# Tuning a nanobody against NirD

The target is NirD, the small subunit of nitrite reductase from Streptomyces.

Target sequence: MNTTTSGAVLQLLLGEDWLPICDRSALIPGRGVAALLPDGRQAALFVDRGGRTYAIDNRDPYSGAQVLSRGLTGTRDGRAFVASPLLKQCFDLETGRCLDDDAVAVTVYASRLAH

Starting nanobody, numbered sequentially along the chain: DVQLVESGGGLVQAGGSLRVSCAASGRTSSTFVMGWFRQAPGKEREFVAAITWSGGITYYADSVKGRFTISRDSAKNTVYLQMNSLKPEDTAVYYCAAMYSLLLGGDRIVDNADYWGQGTQVTVSS

In silico complex, binder last:
């Protein structure tokens, strides 16, 4: 039942290249993973119950800390989000926008699963 | 493809210092995270240090922090690991690695390197 995601690789678009970031098996619904990228940024990686992947910047713009992968995930008004573990601001996983502050957003990385 | 060649390993007394090098060739992308891992007999390979090719951002395992320094020379396409205050528990084969990302899992760093060198032995005698 659960073998079709085995062997799939999460890729992020960095610059012009789709780079293989990790095996899909490293992602567990409800549990984010941080990835250090070659340019020094960190991506926070998530997967939902339906198998969709999300990648946003790991840096919490309010604190400056690389913590969003450790945040609690949830859904609000049909939108998937992660709440910062430090200051509790919620960021939309698809758009990167803070749910309660239109002036703040985090970078979203285009992501895909490839075999 | 990338080829990685380590050098500089050897036998050293506890408290001493050693510098290992990793020369990269055949690279098709300058966007790797470069790092060092080590494996002692009977143990799993463990992370030691990493450096981003861009920006020079470094990360260290807690067991080596303050004693080891990773650095790079972009002109020579080479990464160095300076190992000071060596201890017998640092004895291991040291492997150079290139990866498109380094996974950080709470207190654990997951090995997902795409390219590996053949390793260089470091032996620290008491």

All structures here are computed, and the effects on binding are predictions that have not been tested in the lab.

Trial 1. What does Tyr59Gly + Ser101Lys + Leu103Asn do to binding? Prediction: it greatly reduces it. In the starting design, our first baseline, CDR3's Ser101 hydrogen-bonds to the backbone of target Ile21, and Leu103 rests against target Cys22, Val33 and Ala35. Tyr59 in CDR2 has no stable contact. The variant cannot be placed reliably, perhaps because a long, charged lysine and a polar asparagine suit this greasy patch poorly.

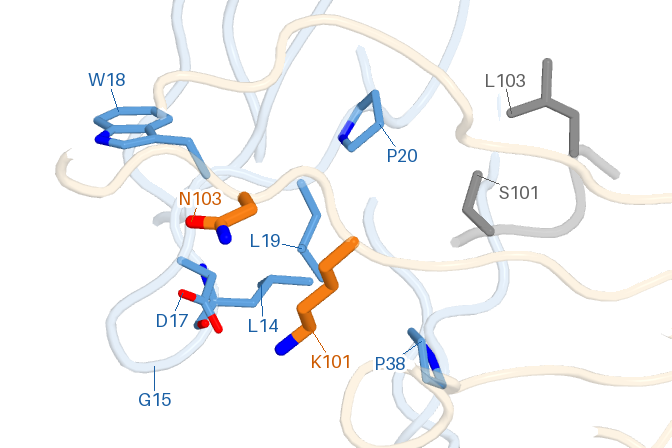
Ser101Lys + Leu103Asn laid onto the baseline pose near target Leu19, Pro20 and Pro38, with old side chains gray, new ones orange and target residues blue. The close-ups each come from a single predicted structure, whose polar contacts are dashed; only those that persist from model to model count as bonds in the text.

Trial 2. Does Ser101Ala + Leu104Ile make the nanobody stickier? Prediction: yes, stickier. Ala101 gives up serine's hydrogen bond but still touches target Ile21. Ile104 keeps the backbone hydrogen bond to target Ala34 while losing leucine's packing against Ala34 and Gln42. A small nonpolar group may suit Ile21, though the contacts alone do not explain the gain. Both swaps enter the baseline.

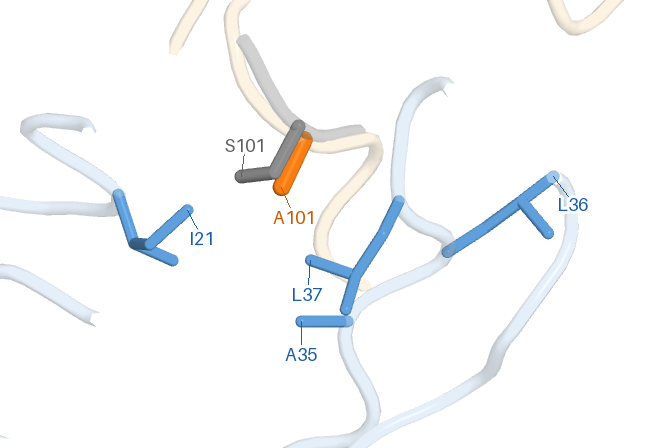
Ser101Ala beside target Ile21, Ala35, Leu36 and Leu37.

Trial 3. Can Leu103Arg + Ile104Leu out-bind the baseline? Prediction: no, it falls far short. Arg103 retains only target Val33, losing Cys22 and Ala35. The restored Leu104 adds packing against target Ala34, Leu36 and Gln42, yet this does not rescue the design. Putting a charge on a hydrophobic patch is a plausible cost.

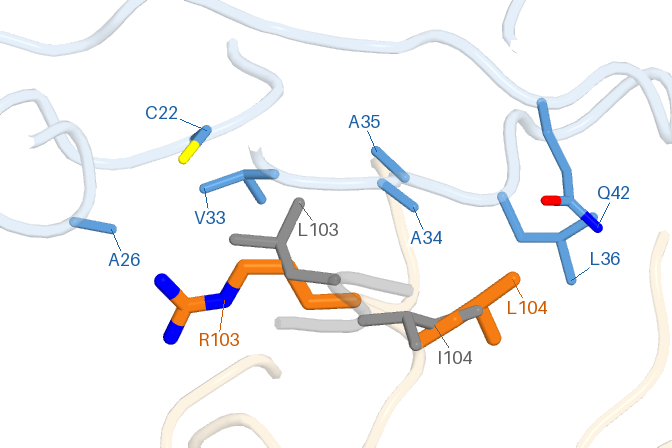
Leu103Arg + Ile104Leu with target Cys22, Val33 to Leu36, and Gln42.

Trial 4. What is the impact of Phe32Ala + Val33Ile + Ser54Lys on binding? Prediction: strongly negative, most likely. In CDR1, Ala32 settles against target Pro38, which phenylalanine only grazes, and Ile33 trades target Leu37 for Leu36 while keeping Pro38. In CDR2, Lys54 loses serine's backbone hydrogen bond with that same proline. The lost bond may matter, but the three effects cannot be separated.

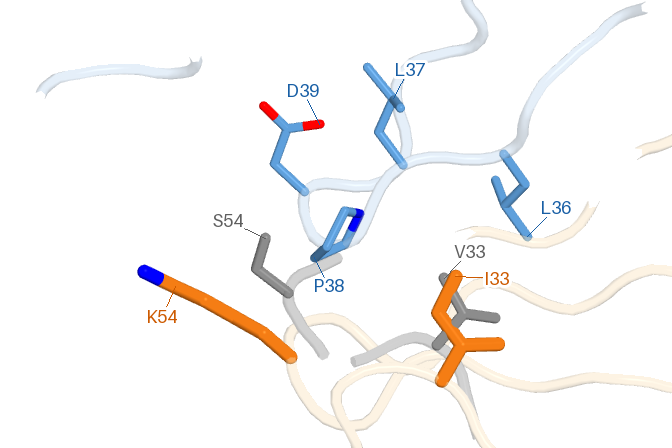
Val33Ile + Ser54Lys along target Leu36 to Asp39.

Trial 5. Is Ala101Asn + Asp114His likely to help or hurt the interaction? Prediction: it likely hurts. Asn101 keeps alanine's contact with target Ile21, adds a hydrogen bond to its backbone and reaches target Ala35. Binder position 114 has no lasting contact either way. Stripping water from a polar amide may cost more than the new bond repays, though the charge change at 114 could also contribute.

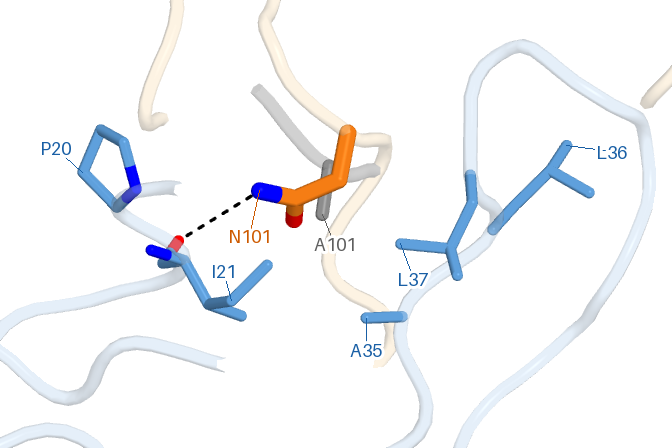
Ala101Asn among target Pro20, Ile21 and Ala35.

Trial 6. What does Ala101Ser + Ile104Leu + Ile109Val mean for binding? Prediction: reduced binding. Ser101 recovers its hydrogen bond to target Ile21, and Leu104 adds contacts with target Ala34, Leu36 and Gln42. Neither residue at binder position 109 engages NirD consistently. This nearly reverses trial 2, supporting the Ala101 and Ile104 pair and showing that extra contacts need not improve a design.

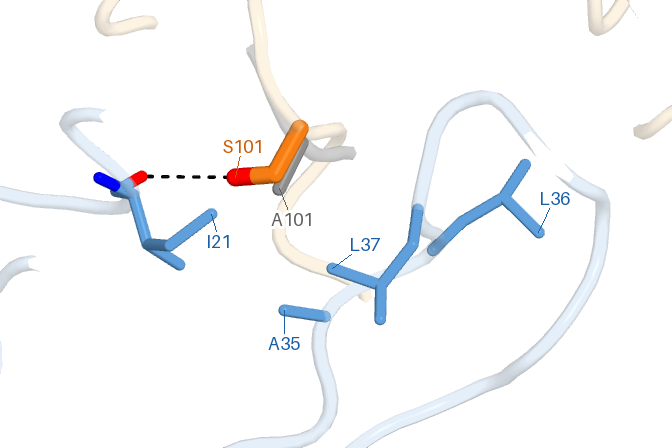
Ala101Ser next to target Ile21 and Ala35 to Leu37.

Trial 7. Does Gly55Thr + Gly105Arg make the nanobody stickier to NirD? Prediction: yes, stickier. Neither glycine has a stable contact, whereas Thr55 meets target Asp39, and Arg105 lies against target Ile28, Arg31 and Val33 while hydrogen-bonding to the backbone of Ala26. The binder's Leu103 lets go of target Val33. The added reach seems to outweigh any repulsion between Arg105 and target Arg31. Both swaps join the baseline.

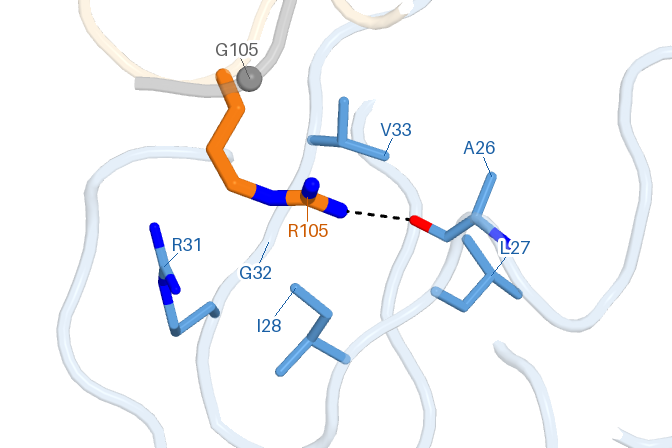
Gly105Arg with target Ala26, Ile28, Arg31 and Val33.

Trial 8. Can Thr55Tyr + Ile57His bind more tightly than the baseline? Prediction: no, it falls short. Position 55 still touches target Asp39, and 57 still touches target Gly40. Nearby, the hydrogen bond to the backbone of target Pro38 passes from binder Ser54 to Thr52, which loses target Leu36. The two rings may force CDR2 into a less comfortable fit.

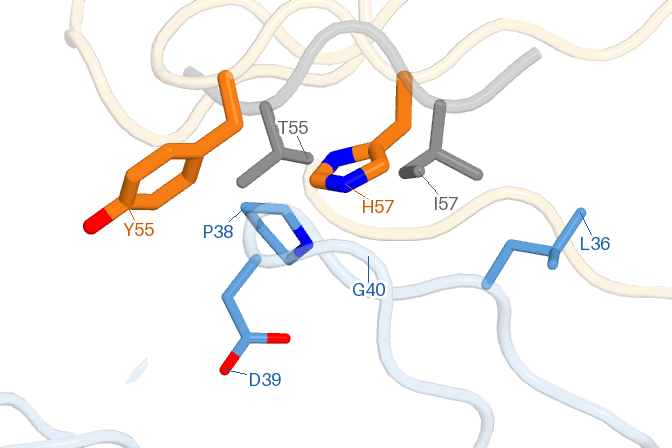
Thr55Tyr + Ile57His near target Leu36, Pro38, Asp39 and Gly40.

Trial 9. How would you describe the effect of Ala101Trp + Leu102Phe + Leu103Phe? Prediction: very negative, most likely. In the baseline, Leu102 pairs backbone to backbone with target Leu36, flanked by Ala101 on target Ile21 and Leu103 on target Cys22 and Ala35. The variant has no dependable binding position. Three aromatic rings in a row are probably too bulky for such a close approach.

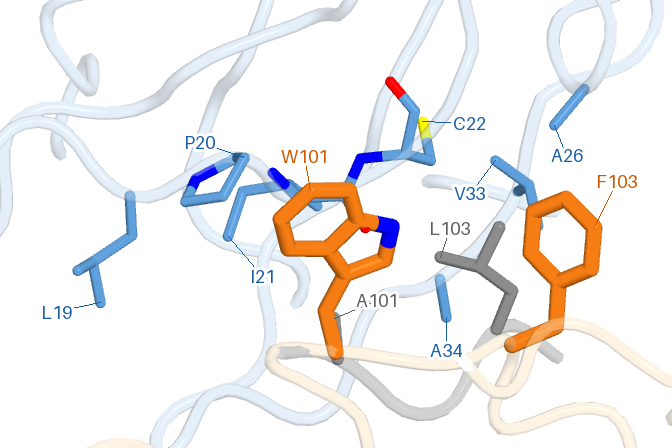
Ala101Trp + Leu103Phe laid onto the baseline pose near target Ile21, Cys22 and Val33.

Trial 10. Would Ala101Met + Asn112Met help or hurt the interaction? Prediction: it likely hurts a great deal. Met101 touches target Ile21 as alanine does, but Met112 loses asparagine's hydrogen bond to the Ile21 backbone and its contact with target Cys22. Binder Val33, Thr52 and Ser54 also lose contacts with target Pro38. Methionine cannot replace the amide as a hydrogen-bond donor, and extra bulk at 101 may add to the damage.

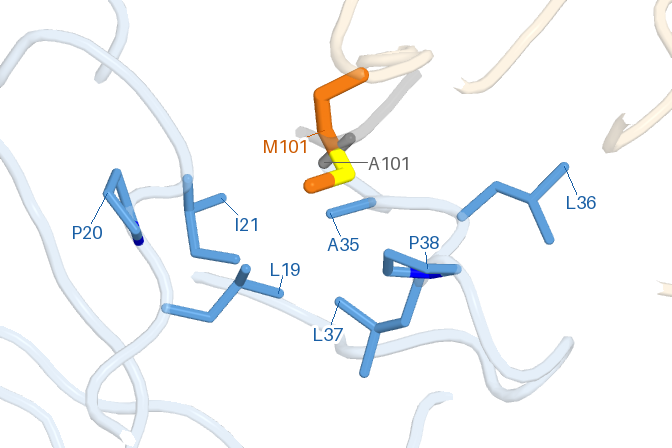
Ala101Met among target Ile21 and Ala35 to Pro38.

Trial 11. What is the consequence of Phe32Asn + Leu103Ile for binding? Prediction: greatly reduced binding. Position 32 still only brushes target Pro38, while Ile103 keeps target Cys22 and Ala35 and adds Val33. However, the nanobody shifts: it gains contacts through Ser30 and Tyr59, but its Val33 and Thr52 leave target Pro38. Isoleucine branches closer to the backbone than leucine, so shape may matter at 103, although the swap at 32 could share the blame.

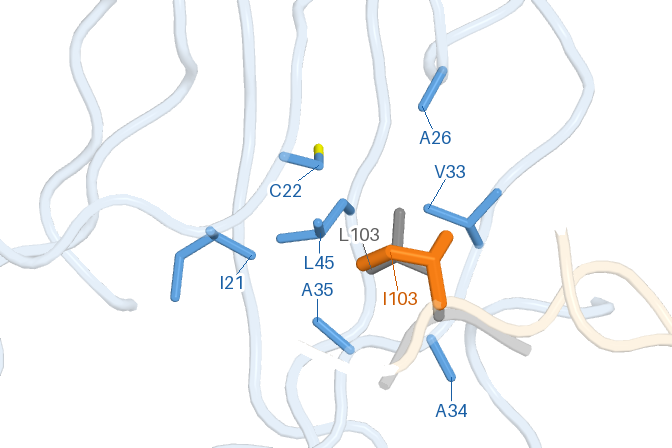
Leu103Ile against target Cys22, Val33 and Ala35.

Trial 12. Does Thr31Asn + Phe32Arg + Ile57Val make a stickier binder? Prediction: yes, it does. Each position keeps its target partner: 31 rests on Leu19, 32 skims Pro38 and 57 meets Gly40. Binder Val33 loses its contact with Pro38. The swaps make these loops less hydrophobic, but the contacts offer no clear reason for the gain. All three are carried into the baseline.

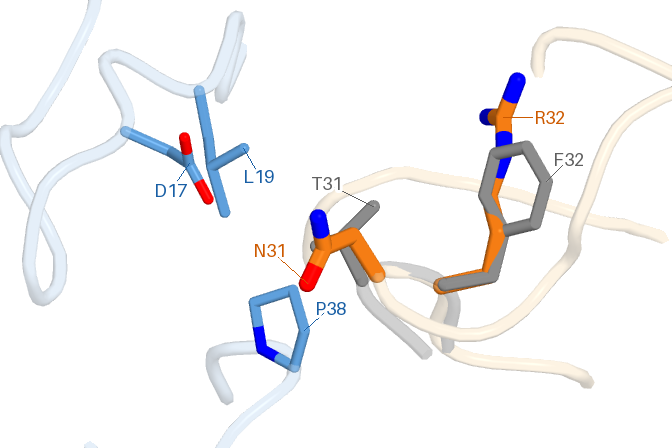
Thr31Asn + Phe32Arg near target Asp17, Leu19 and Pro38.

Trial 13. Can Ala101Lys + Leu102Ile out-bind the baseline? Prediction: no, it falls well short. The two positions leave target Ile21 and Leu36 as the nanobody moves to a different patch, around target Arg97 and Ala103. Ile102 finds hydrogen bonds there, but Lys101 sits near the like charge of Arg97. The move suggests that the original site cannot accommodate this pair.

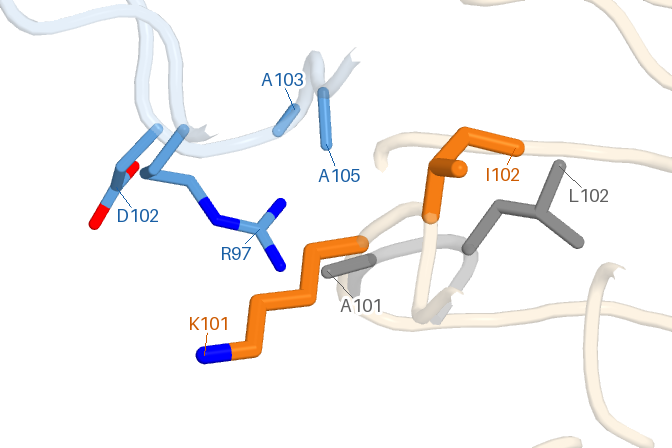
Ala101Lys + Leu102Ile near target Arg97 and Ala103, with the old binder laid onto the new pose.

Trial 14. What impact does Tyr100Arg + Leu103Lys have on binding? Prediction: a large negative one, most likely. Arg100 keeps tyrosine's contact with target Pro20. Lys103 exchanges target Cys22 and Ala35 for Val33 and a hydrogen bond to the Ile21 backbone, while binder Asn112 loses its hold on Ile21 and Cys22. As in trial 3, a charged side chain seems a poor substitute for Leu103.

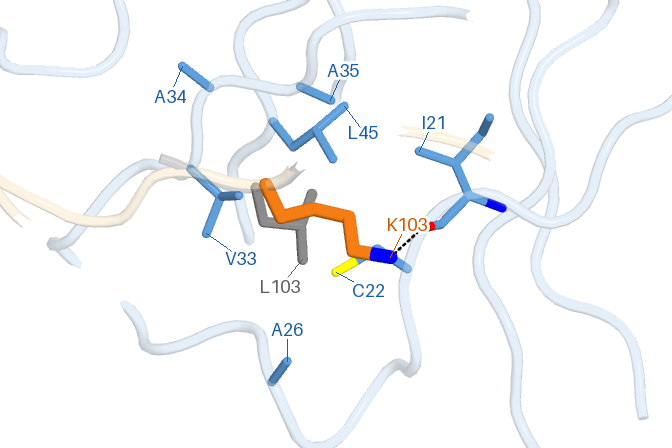
Leu103Lys with target Ile21, Cys22, Val33 and Ala35.

Trial 15. Is Arg32Tyr + Asn112Val likely to help or hurt the interaction? Prediction: it likely hurts. Tyr32, like arginine, hardly reaches target Pro38. Val112 loses the hydrogen bond to target Ile21 and the contact with Cys22, and new packing by binder Val33 on target Leu36 and Pro38 does not compensate. Together with trial 10, this suggests that Asn112 is worth keeping.

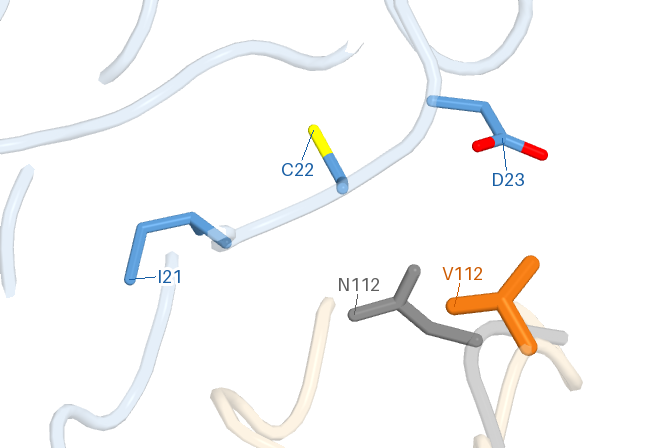
Asn112Val beside target Ile21, Cys22 and Asp23.

The best design is the baseline from trial 12, which is predicted to bind far better than the start and has a confidently modeled interface. It carries Thr31Asn + Phe32Arg + Gly55Thr + Ile57Val + Ser101Ala + Leu104Ile + Gly105Arg.

Final sequence: DVQLVESGGGLVQAGGSLRVSCAASGRTSSNRVMGWFRQAPGKEREFVAAITWSTGVTYYADSVKGRFTISRDSAKNTVYLQMNSLKPEDTAVYYCAAMYALLIRGDRIVDNADYWGQGTQVTVSS

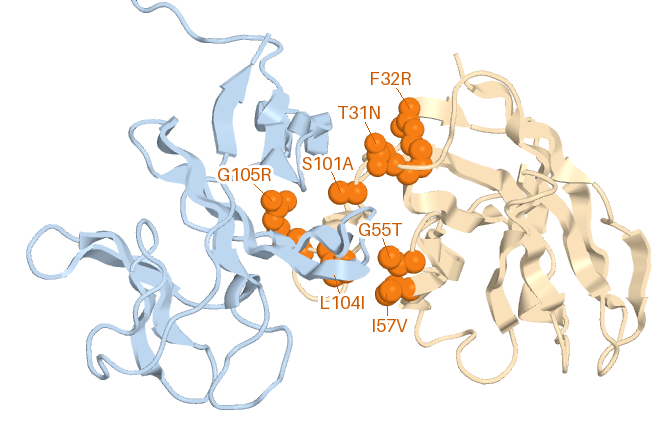
The final complex, with NirD pale blue, the nanobody pale orange and side chains that differ from the start as orange spheres.

What does NirD want from a binder? The swaps all come in groups, so preferences at single positions are inferences. The predictions favor a CDR3 lying along the target strand from Val33 to Leu36, with binder Leu102 and Ile104 making backbone hydrogen bonds to target Leu36 and Ala34. Around that pairing, they favor a small nonpolar Ala101 on target Ile21, Leu103 on target Cys22 and Ala35, a long Arg105 reaching the backbone of target Ala26, and Asn112 bonding to the backbone of Ile21.

In CDR2, the predictions favor modest side chains, with Thr52, Ser54, Thr55 and Val57 covering the target from Leu36 to Gly40. In CDR1, they favor polar Asn31 and Arg32. They argue against bulk or charge at 101, departures from leucine at 103, hydrophobic replacements at 112, and large residues at 54, 55 and 57.